# Mutating a nanobody against a bacterial DUF2914 domain

The most distinctive residue at this site is a tryptophan, set on a beta strand among small hydrophobic side chains and a few charged ones. It belongs to our target, a bacterial DUF2914 domain-containing protein.

Target sequence: MRVEEIGEAVEVIALFHSGRLSPLKFRWRENVYRVMRIQGGWTTDEGLTRYHHFAVVAEGPDVYELSYNERGHDWRIEKVSLVG

Starting nanobody: EVQLVESGGGLVQAGGSLRLSCAASGFISSSDIFYWYRQAPGKEREWVAAILSPDNTMYADSVKGRFTISRDNSKNTVYLQMNSLKPEDTAVYYCNVVRFGGGGMFTFYWGQGTQVTVSS

Predicted structure:
């Protein structure tokens, strides 16, 4: 198990439904990942800016942390937890 | 903080079965993911299985159909049922938990390992 700090902009297709934000797909380094499960979510604040974080799982056992900037409406991939 | 203690390892003949246990102490969140890894002598530690929730499990190709990961929340224990064991399954097996959120995003805890030896 290892965690890699990434901090890169990513493209995300997300659903906003009933006051709830859910990432559905993201593109990172020329690969497309379909979100099969949102394992957990949390928020952080930096000054007046709120970030929504999602621990997501695609097809394998690796976990990706995505963050959504509520002010700028942009997405980043912050970390990955790699099993292999 | 979480402490993990593996047990249930031992010596078994090829074709046999073993059930490993990973007892977790401390607070366990529903969002925690439990993994089994193994490490054979002179090799890198490799992933074996994951349990994301009672109904969501994943396996390495080398163990699919033979191994089953499960969780008993009343005992804070994760299991690895290993059937149809092969000599290639000989390794130290490790339990691992990954936790998300809060101030300590992506926190890991490891057990000490339990030896499994499969004789031909």
């Amino acid at each position: 198990m290892r965690v890699e700090e990434i901090g890169e902009a990513v493209e995300v297709i997300a659903l906003f439904h009933s006051g709830r934000l859910s990432p559905l797909k993201f593109r990172w380094r020329e690969n497309v990942y379909r979100v099969m499960r949102i394992q957990g979510g949390w928020t952080t604040d930096e000054g007046l800016t709120r970030y929504h974080h999602f621990a997501v799982v695609a097809e394998g056992p690796d976990v990706y942390e995505l963050s959504y900037n509520e002010r700028g409406h942009d997405w980043r991939i912050e970390k990955v937890s790699l099993v292999g | 903080e979480v402490q993990l203690v593996e047990s249930g390892g031992g010596l078994v003949q090829a074709g046999g079965s073993l059930r490993l246990s990973c007892a977790a102490s401390g607070f366990i969140s529903s969002s925690d993911i439990f993994y089994w890894y193994r490490q054979a002598p002179g090799k890198e530690r490799e992933w074996v299985a994951a349990i994301l929730s009672p109904d969501n499990t994943m396996y390495a190709d080398s163990v699919k159909g033979r191994f089953t990961i499960s969780r008993d929340n009343s005992k804070n224990t994760v299991y690895l049922q290993m059937n149809s064991l092969k000599p290639e399954d000989t390794a130290v097996y490790y339990c691992n938990v990954v936790r998300f959120g809060g101030g300590g995003m992506f926190t890991f805890y490891w057990g000490q390992g339990t030896q499994v030896t499969v004789s031909s």

Numbering is sequential along each chain, with no antibody scheme. All structures and binding outcomes here are computed, and none has been checked experimentally.

Initially, the binder's CDR3 reaches from target M1 and V3 to that tryptophan, W42, while CDR1 and CDR2 meet target Q39. Each variant is built on the current lead, and its mutations carry forward only if it takes over.

## 1. M105S

Binder M105, in CDR3, lies against target W42. Versus the starting design, M105S is probably the stronger binder, and it becomes the current lead. The serine hydrogen-bonds to target K79, suggesting that a small polar group suits this charged spot.

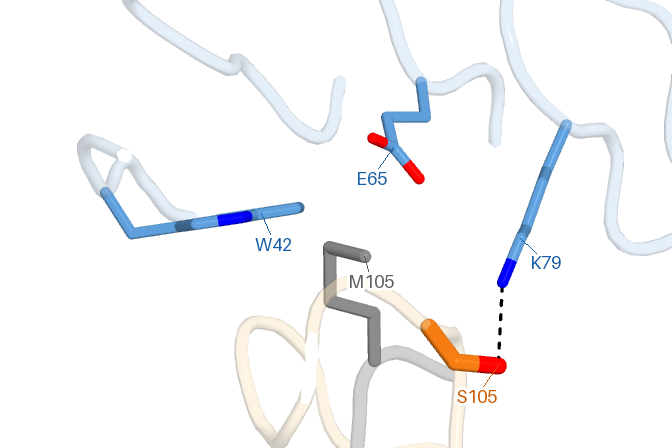
M105S beside target W42, E65 and K79, with the old side chain gray, the new one orange and target residues blue. The close-ups each come from a single predicted structure, whose polar contacts are dashed; the text counts only contacts that most of the models share.

## 2. G102P, F106L

In CDR3, G102 has no lasting contact, while F106 covers target V3, V63, E65 and K79 through S81. Against the current lead, predicted binding is superior, so both mutations stay. The proline meets target W42, and the leucine keeps the old contacts except E65. Proline often stacks well on aromatic rings, but either mutation could be responsible.

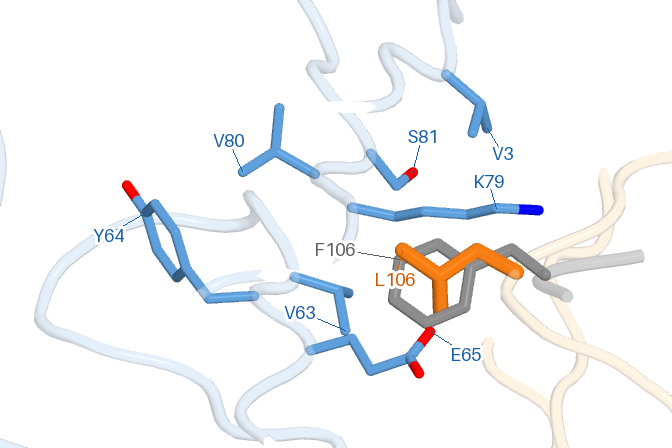
F106L among target V3, V63, K79 and V80.

## 3. L52R, F100Y, P102V, F108G

CDR2's L52 touches target R37, Q39 and V57. In CDR3, F100 contacts target Q39, G40, W42 and A55, P102 meets target W42, and F108 covers target M1 and V3. The combination is predicted to reduce affinity sharply. The binder repositions, taking its new tyrosine to target E4, W28, V80 and L82, possibly because several hydrophobic supports change together.

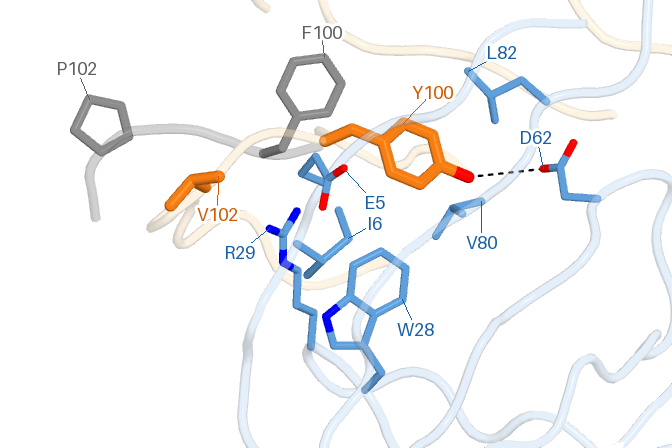
F100Y and P102V near target W28, V80 and L82, with the old binder overlaid on the new pose.

## 4. L106N

Binder L106 nestles among target V3, V63 and K79 through S81. In the model, L106N strongly disfavors binding. The asparagine finds no lasting partner and the binder moves, probably because an amide is poorly suited to this valine-rich patch.

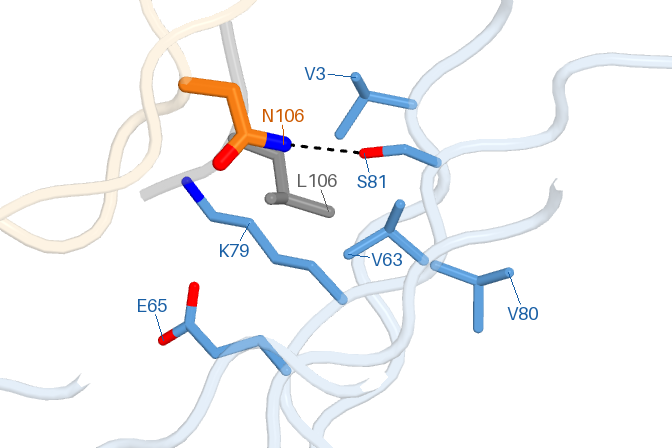
L106N with target V3, V63, K79 and V80.

## 5. S31N, D32L, S53T, F100Y

In CDR1, the S31 backbone hydrogen-bonds to target Q39, which binder D32 only grazes. CDR2's S53 brushes target R37, and binder F100 rests on target Q39, G40, W42 and A55. The predicted verdict is improved binding, and all four mutations carry forward.

The tyrosine keeps the ring contacts and adds a hydrogen bond to the target's Q39 backbone. Binder N31 and L32 disengage, and the backbone bond to target Q39 passes from binder L52 to T53. Binder N56 now engages target R37, and binder I33 reaches target V63. The gain may come from this whole rearrangement.

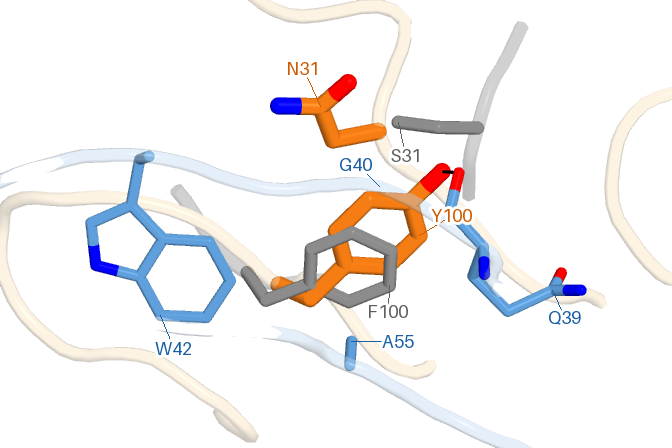
F100Y and S31N with target Q39, G40, W42 and A55.

## 6. Y100L, L106T

Binder Y100 spans target Q39 and W42, while binder L106 covers the valine patch. This variant is probably a far weaker binder than the current lead. No reliable binding arrangement emerges, perhaps because both contact areas are undermined at once.

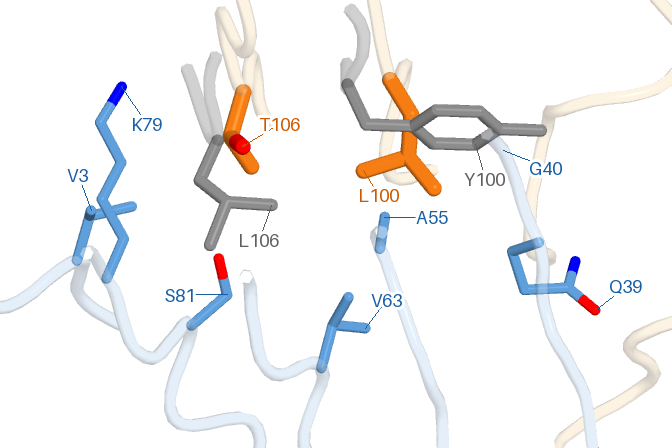
Y100L and L106T with target V3, Q39, A55 and V63.

## 7. I33T

CDR1's I33 contacts target Q39 and V63. With threonine there, modelled binding is far inferior, and the binder cannot be placed with confidence. Threonine keeps the branching but is smaller and polar, so hydrophobic bulk appears to matter.

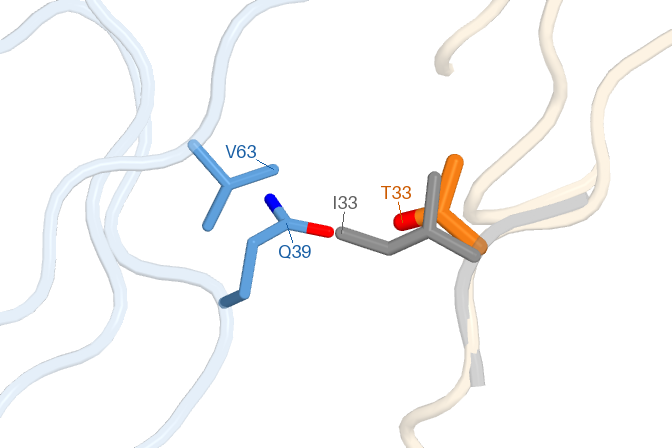
I33T by target Q39 and V63, with the variant overlaid on the earlier pose.

## 8. Y100H, P102G

Binder Y100 and P102 both touch target W42, and the tyrosine also bonds to target Q39. The pair is predicted to be strongly affinity-reducing. Histidine retains only target A55, and glycine merely skims the tryptophan. Lost coverage around that ring is a likely cause.

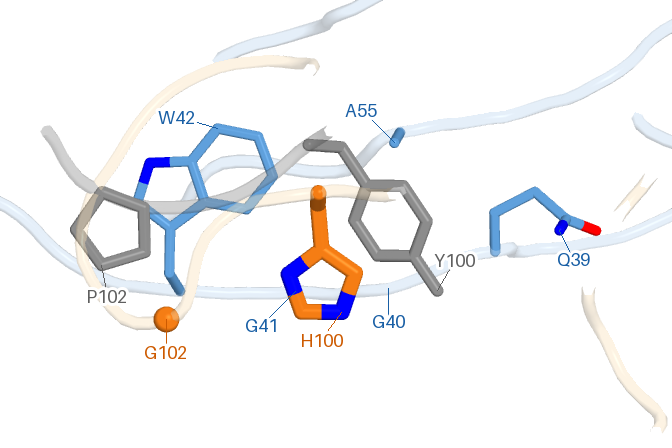
Y100H and P102G with target Q39, W42 and A55.

## 9. I33V, L52Q, L106F, F108A

Binder I33 touches target Q39 and V63, and binder L52 touches target V57. In CDR3, L106 covers the valine patch, with F108 against target M1 and V3. Together, the mutations are expected to disfavor binding heavily. The first three positions still make contact, but the alanine does not. Losing that ring may hurt, as may the lost hydrogen bonds from binder T53 and N56.

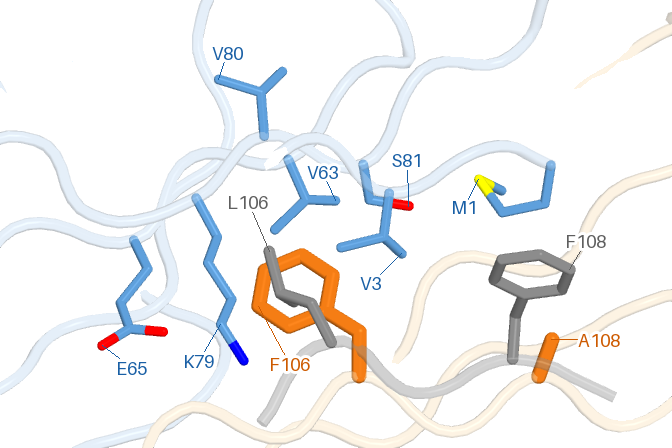
L106F and F108A with target M1, V3, K79 and S81.

## 10. P102E

Binder P102 leans on target W42. The computed verdict for P102E is worsened binding. Glutamate hardly reaches the ring, and new backbone bonds from binder G104 and L106 apparently fail to compensate. This supports a packing or loop-shaping role for proline.

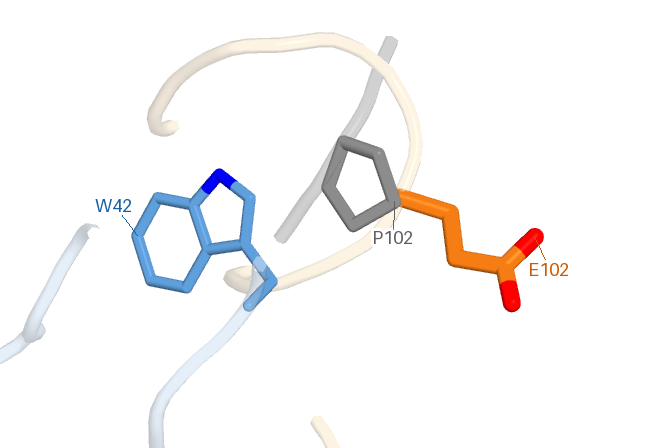
P102E beside target W42.

## 11. S105M, L106F

In the current lead, S105 touches target W42, hydrogen-bonds to target E65, and bonds through its backbone to target K79. Binder L106 occupies the valine patch. Restoring both starting residues probably gives a much weaker binder. Methionine takes over the patch, phenylalanine only grazes target V3, and binder F108 loses its contacts, suggesting that the loop has slipped.

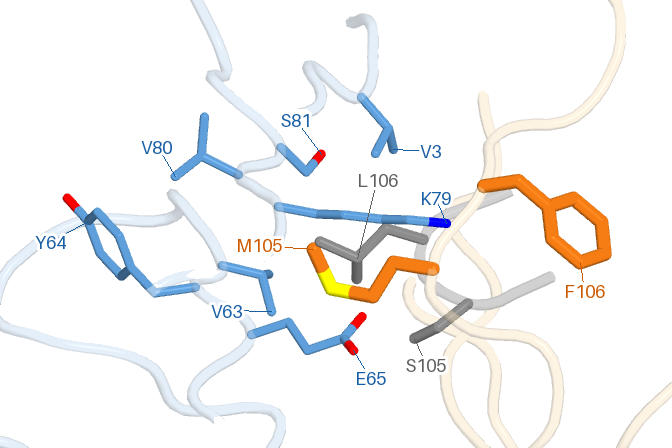
S105M and L106F with target V3, V63, E65 and K79.

## 12. N56W, G101I

CDR2's N56 lies against target R37 and hydrogen-bonds to it, while CDR3's G101 brushes target W42. Predicted binding is markedly inferior to the current lead's. The new tryptophan contacts target M36 instead, the isoleucine finds no partner, and binder Y100 loses its bond to target Q39. Added bulk seems a poor trade for these polar contacts.

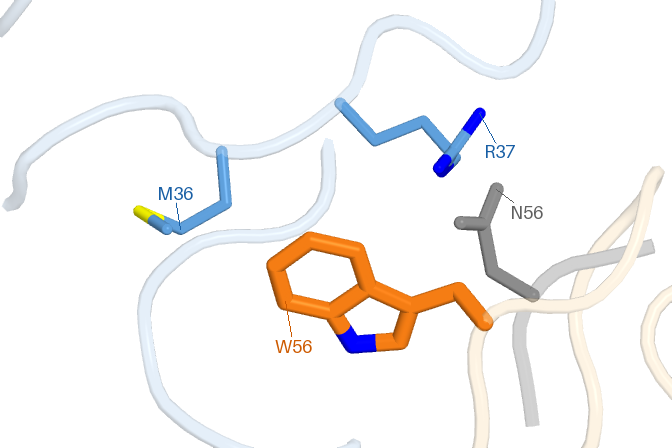
N56W with target M36 and R37.

## 13. T53V, N96R, L106R, F108Y

Binder T53 bonds to target Q39, CDR3's N96 and F108 touch target M1, and binder L106 fills the valine patch. This set is predicted to cut affinity greatly. The binder settles differently, with its R106 against target P61 and V83 and its R96 bonding to the target's G84 backbone. A charge at the patch is one plausible cause among four changes.

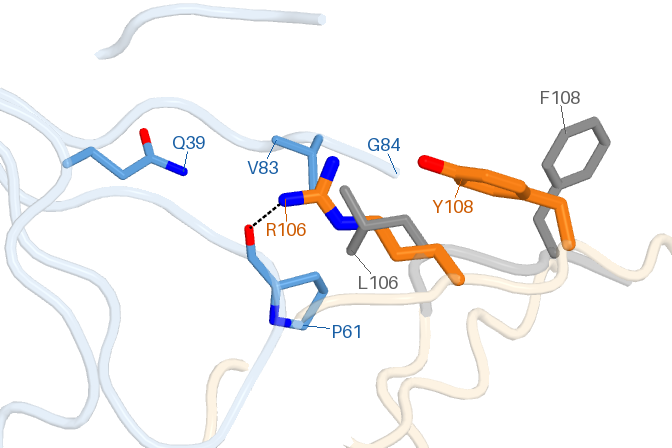
L106R and F108Y near target P61, V83 and G84, with the old binder overlaid on the new pose.

## 14. S105A

Binder S105 contacts target W42, E65 and K79. Removing its hydroxyl disfavors binding in the model. Alanine keeps the tryptophan contact and backbone bond but loses the hydrogen bond to target E65. That probably contributes, though binder N56 also loses its bond to target R37.

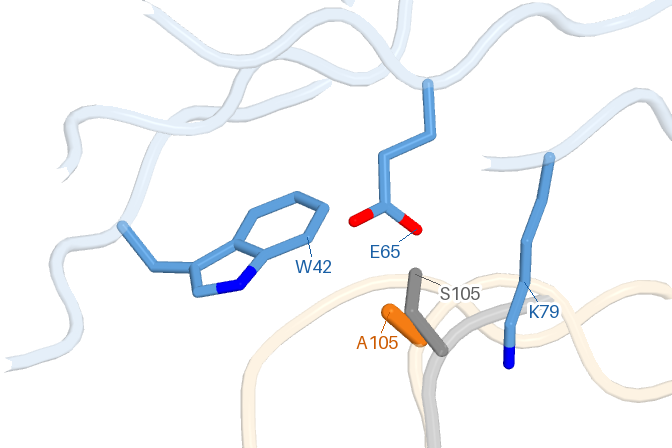
S105A with target W42, E65 and K79.

## 15. M58S, S105P

CDR2's M58 covers target loop residues G60 and P61, while binder S105 bonds to target E65 and K79. The predicted verdict is greatly worsened binding. Both replacements make only glancing contact. Serine is probably too short to cover the loop, and proline has neither a hydroxyl nor a backbone NH to offer.

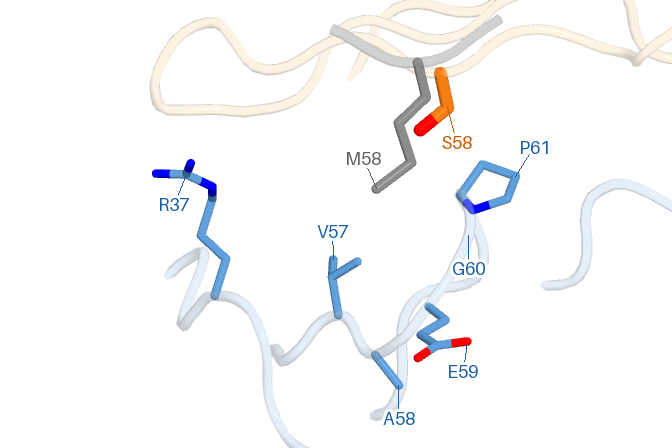
M58S near target V57, G60 and P61.

## 16. T53S

Binder T53 hydrogen-bonds through its backbone to target Q39. Versus the current lead, T53S is probably the far weaker binder. Serine loses that bond and just brushes target R37, while binder I33 and Y37 also lose contacts. Threonine's methyl may help position CDR2 in this background, but earlier leads carry serine, and the contacts don't fully explain so large a drop.

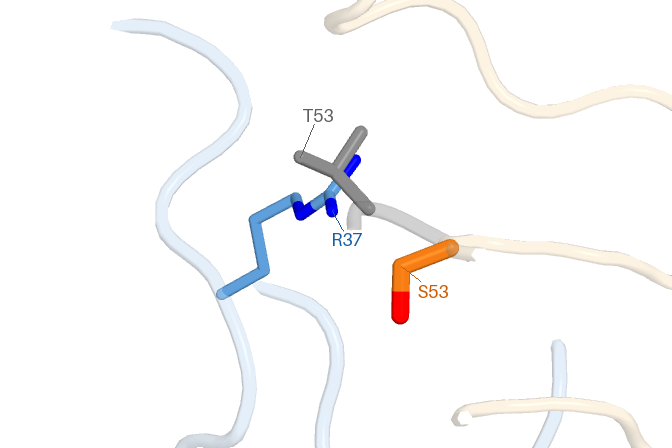
T53S near target R37, with the old binder overlaid on the new pose.

## 17. L52S, Y100N

Binder L52 touches target V57, and binder Y100 covers target Q39, G40, W42 and A55. Set against the current lead, this variant has far inferior predicted binding. It yields no trustworthy placement, likely because small polar residues cannot replace the lost packing.

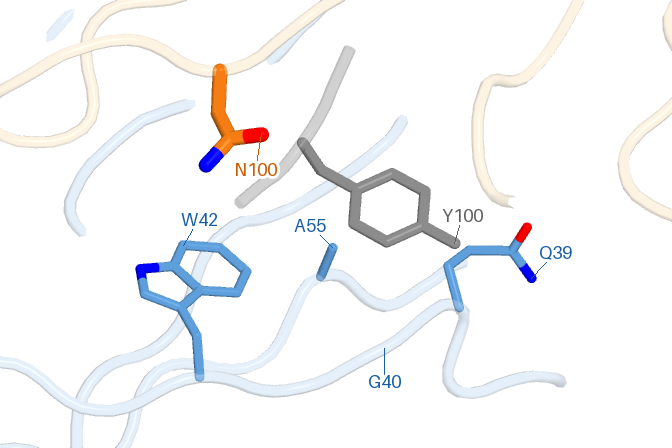
Y100N near target Q39, W42 and A55, with the variant overlaid on the earlier pose.

## What this target wants

The best design is variant 5, carrying S31N, D32L, S53T, F100Y, G102P, M105S and F106L. It is predicted to bind far better than the start, with a confidently modelled interface.

Final nanobody: EVQLVESGGGLVQAGGSLRLSCAASGFISSNLIFYWYRQAPGKEREWVAAILTPDNTMYADSVKGRFTISRDNSKNTVYLQMNSLKPEDTAVYYCNVVRYGPGGSLTFYWGQGTQVTVSS

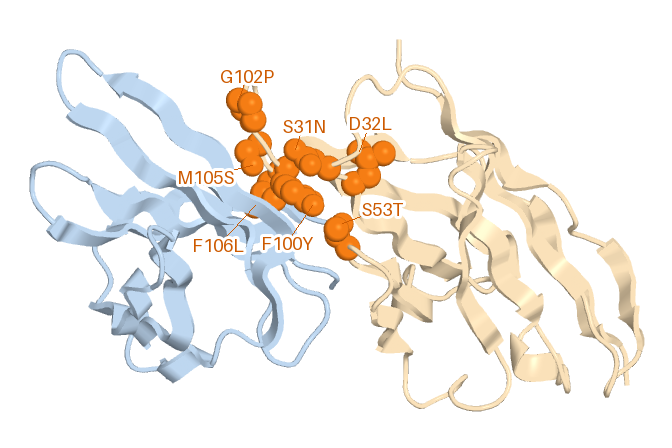
The final complex, with the target pale blue, the binder pale orange and side chains that differ from the start as orange spheres.

In CDR3, the predictions favor tyrosine at 100 against target Q39 and W42, proline at 102 on that tryptophan, and serine at 105 beside target E65 and K79. They favor leucine at binder position 106 for the valine patch. Binder F108 covers target M1 and V3, though it is never mutated alone.

Elsewhere in the binder, they favor hydrophobic I33 and, in this background, T53. Support for hydrophobic L52 and M58 and hydrogen-bonding N56 comes only from combined mutations. The binder's aromatic Y35, Y37, W47 and W110 line target M1, P61 and V83 but remain untested.

The predictions argue against polar replacements at binder positions 33 and 106, glutamate at 102 and loss of the hydroxyl at 105. Every combination that shrinks binder Y100 to a smaller residue also fares much worse.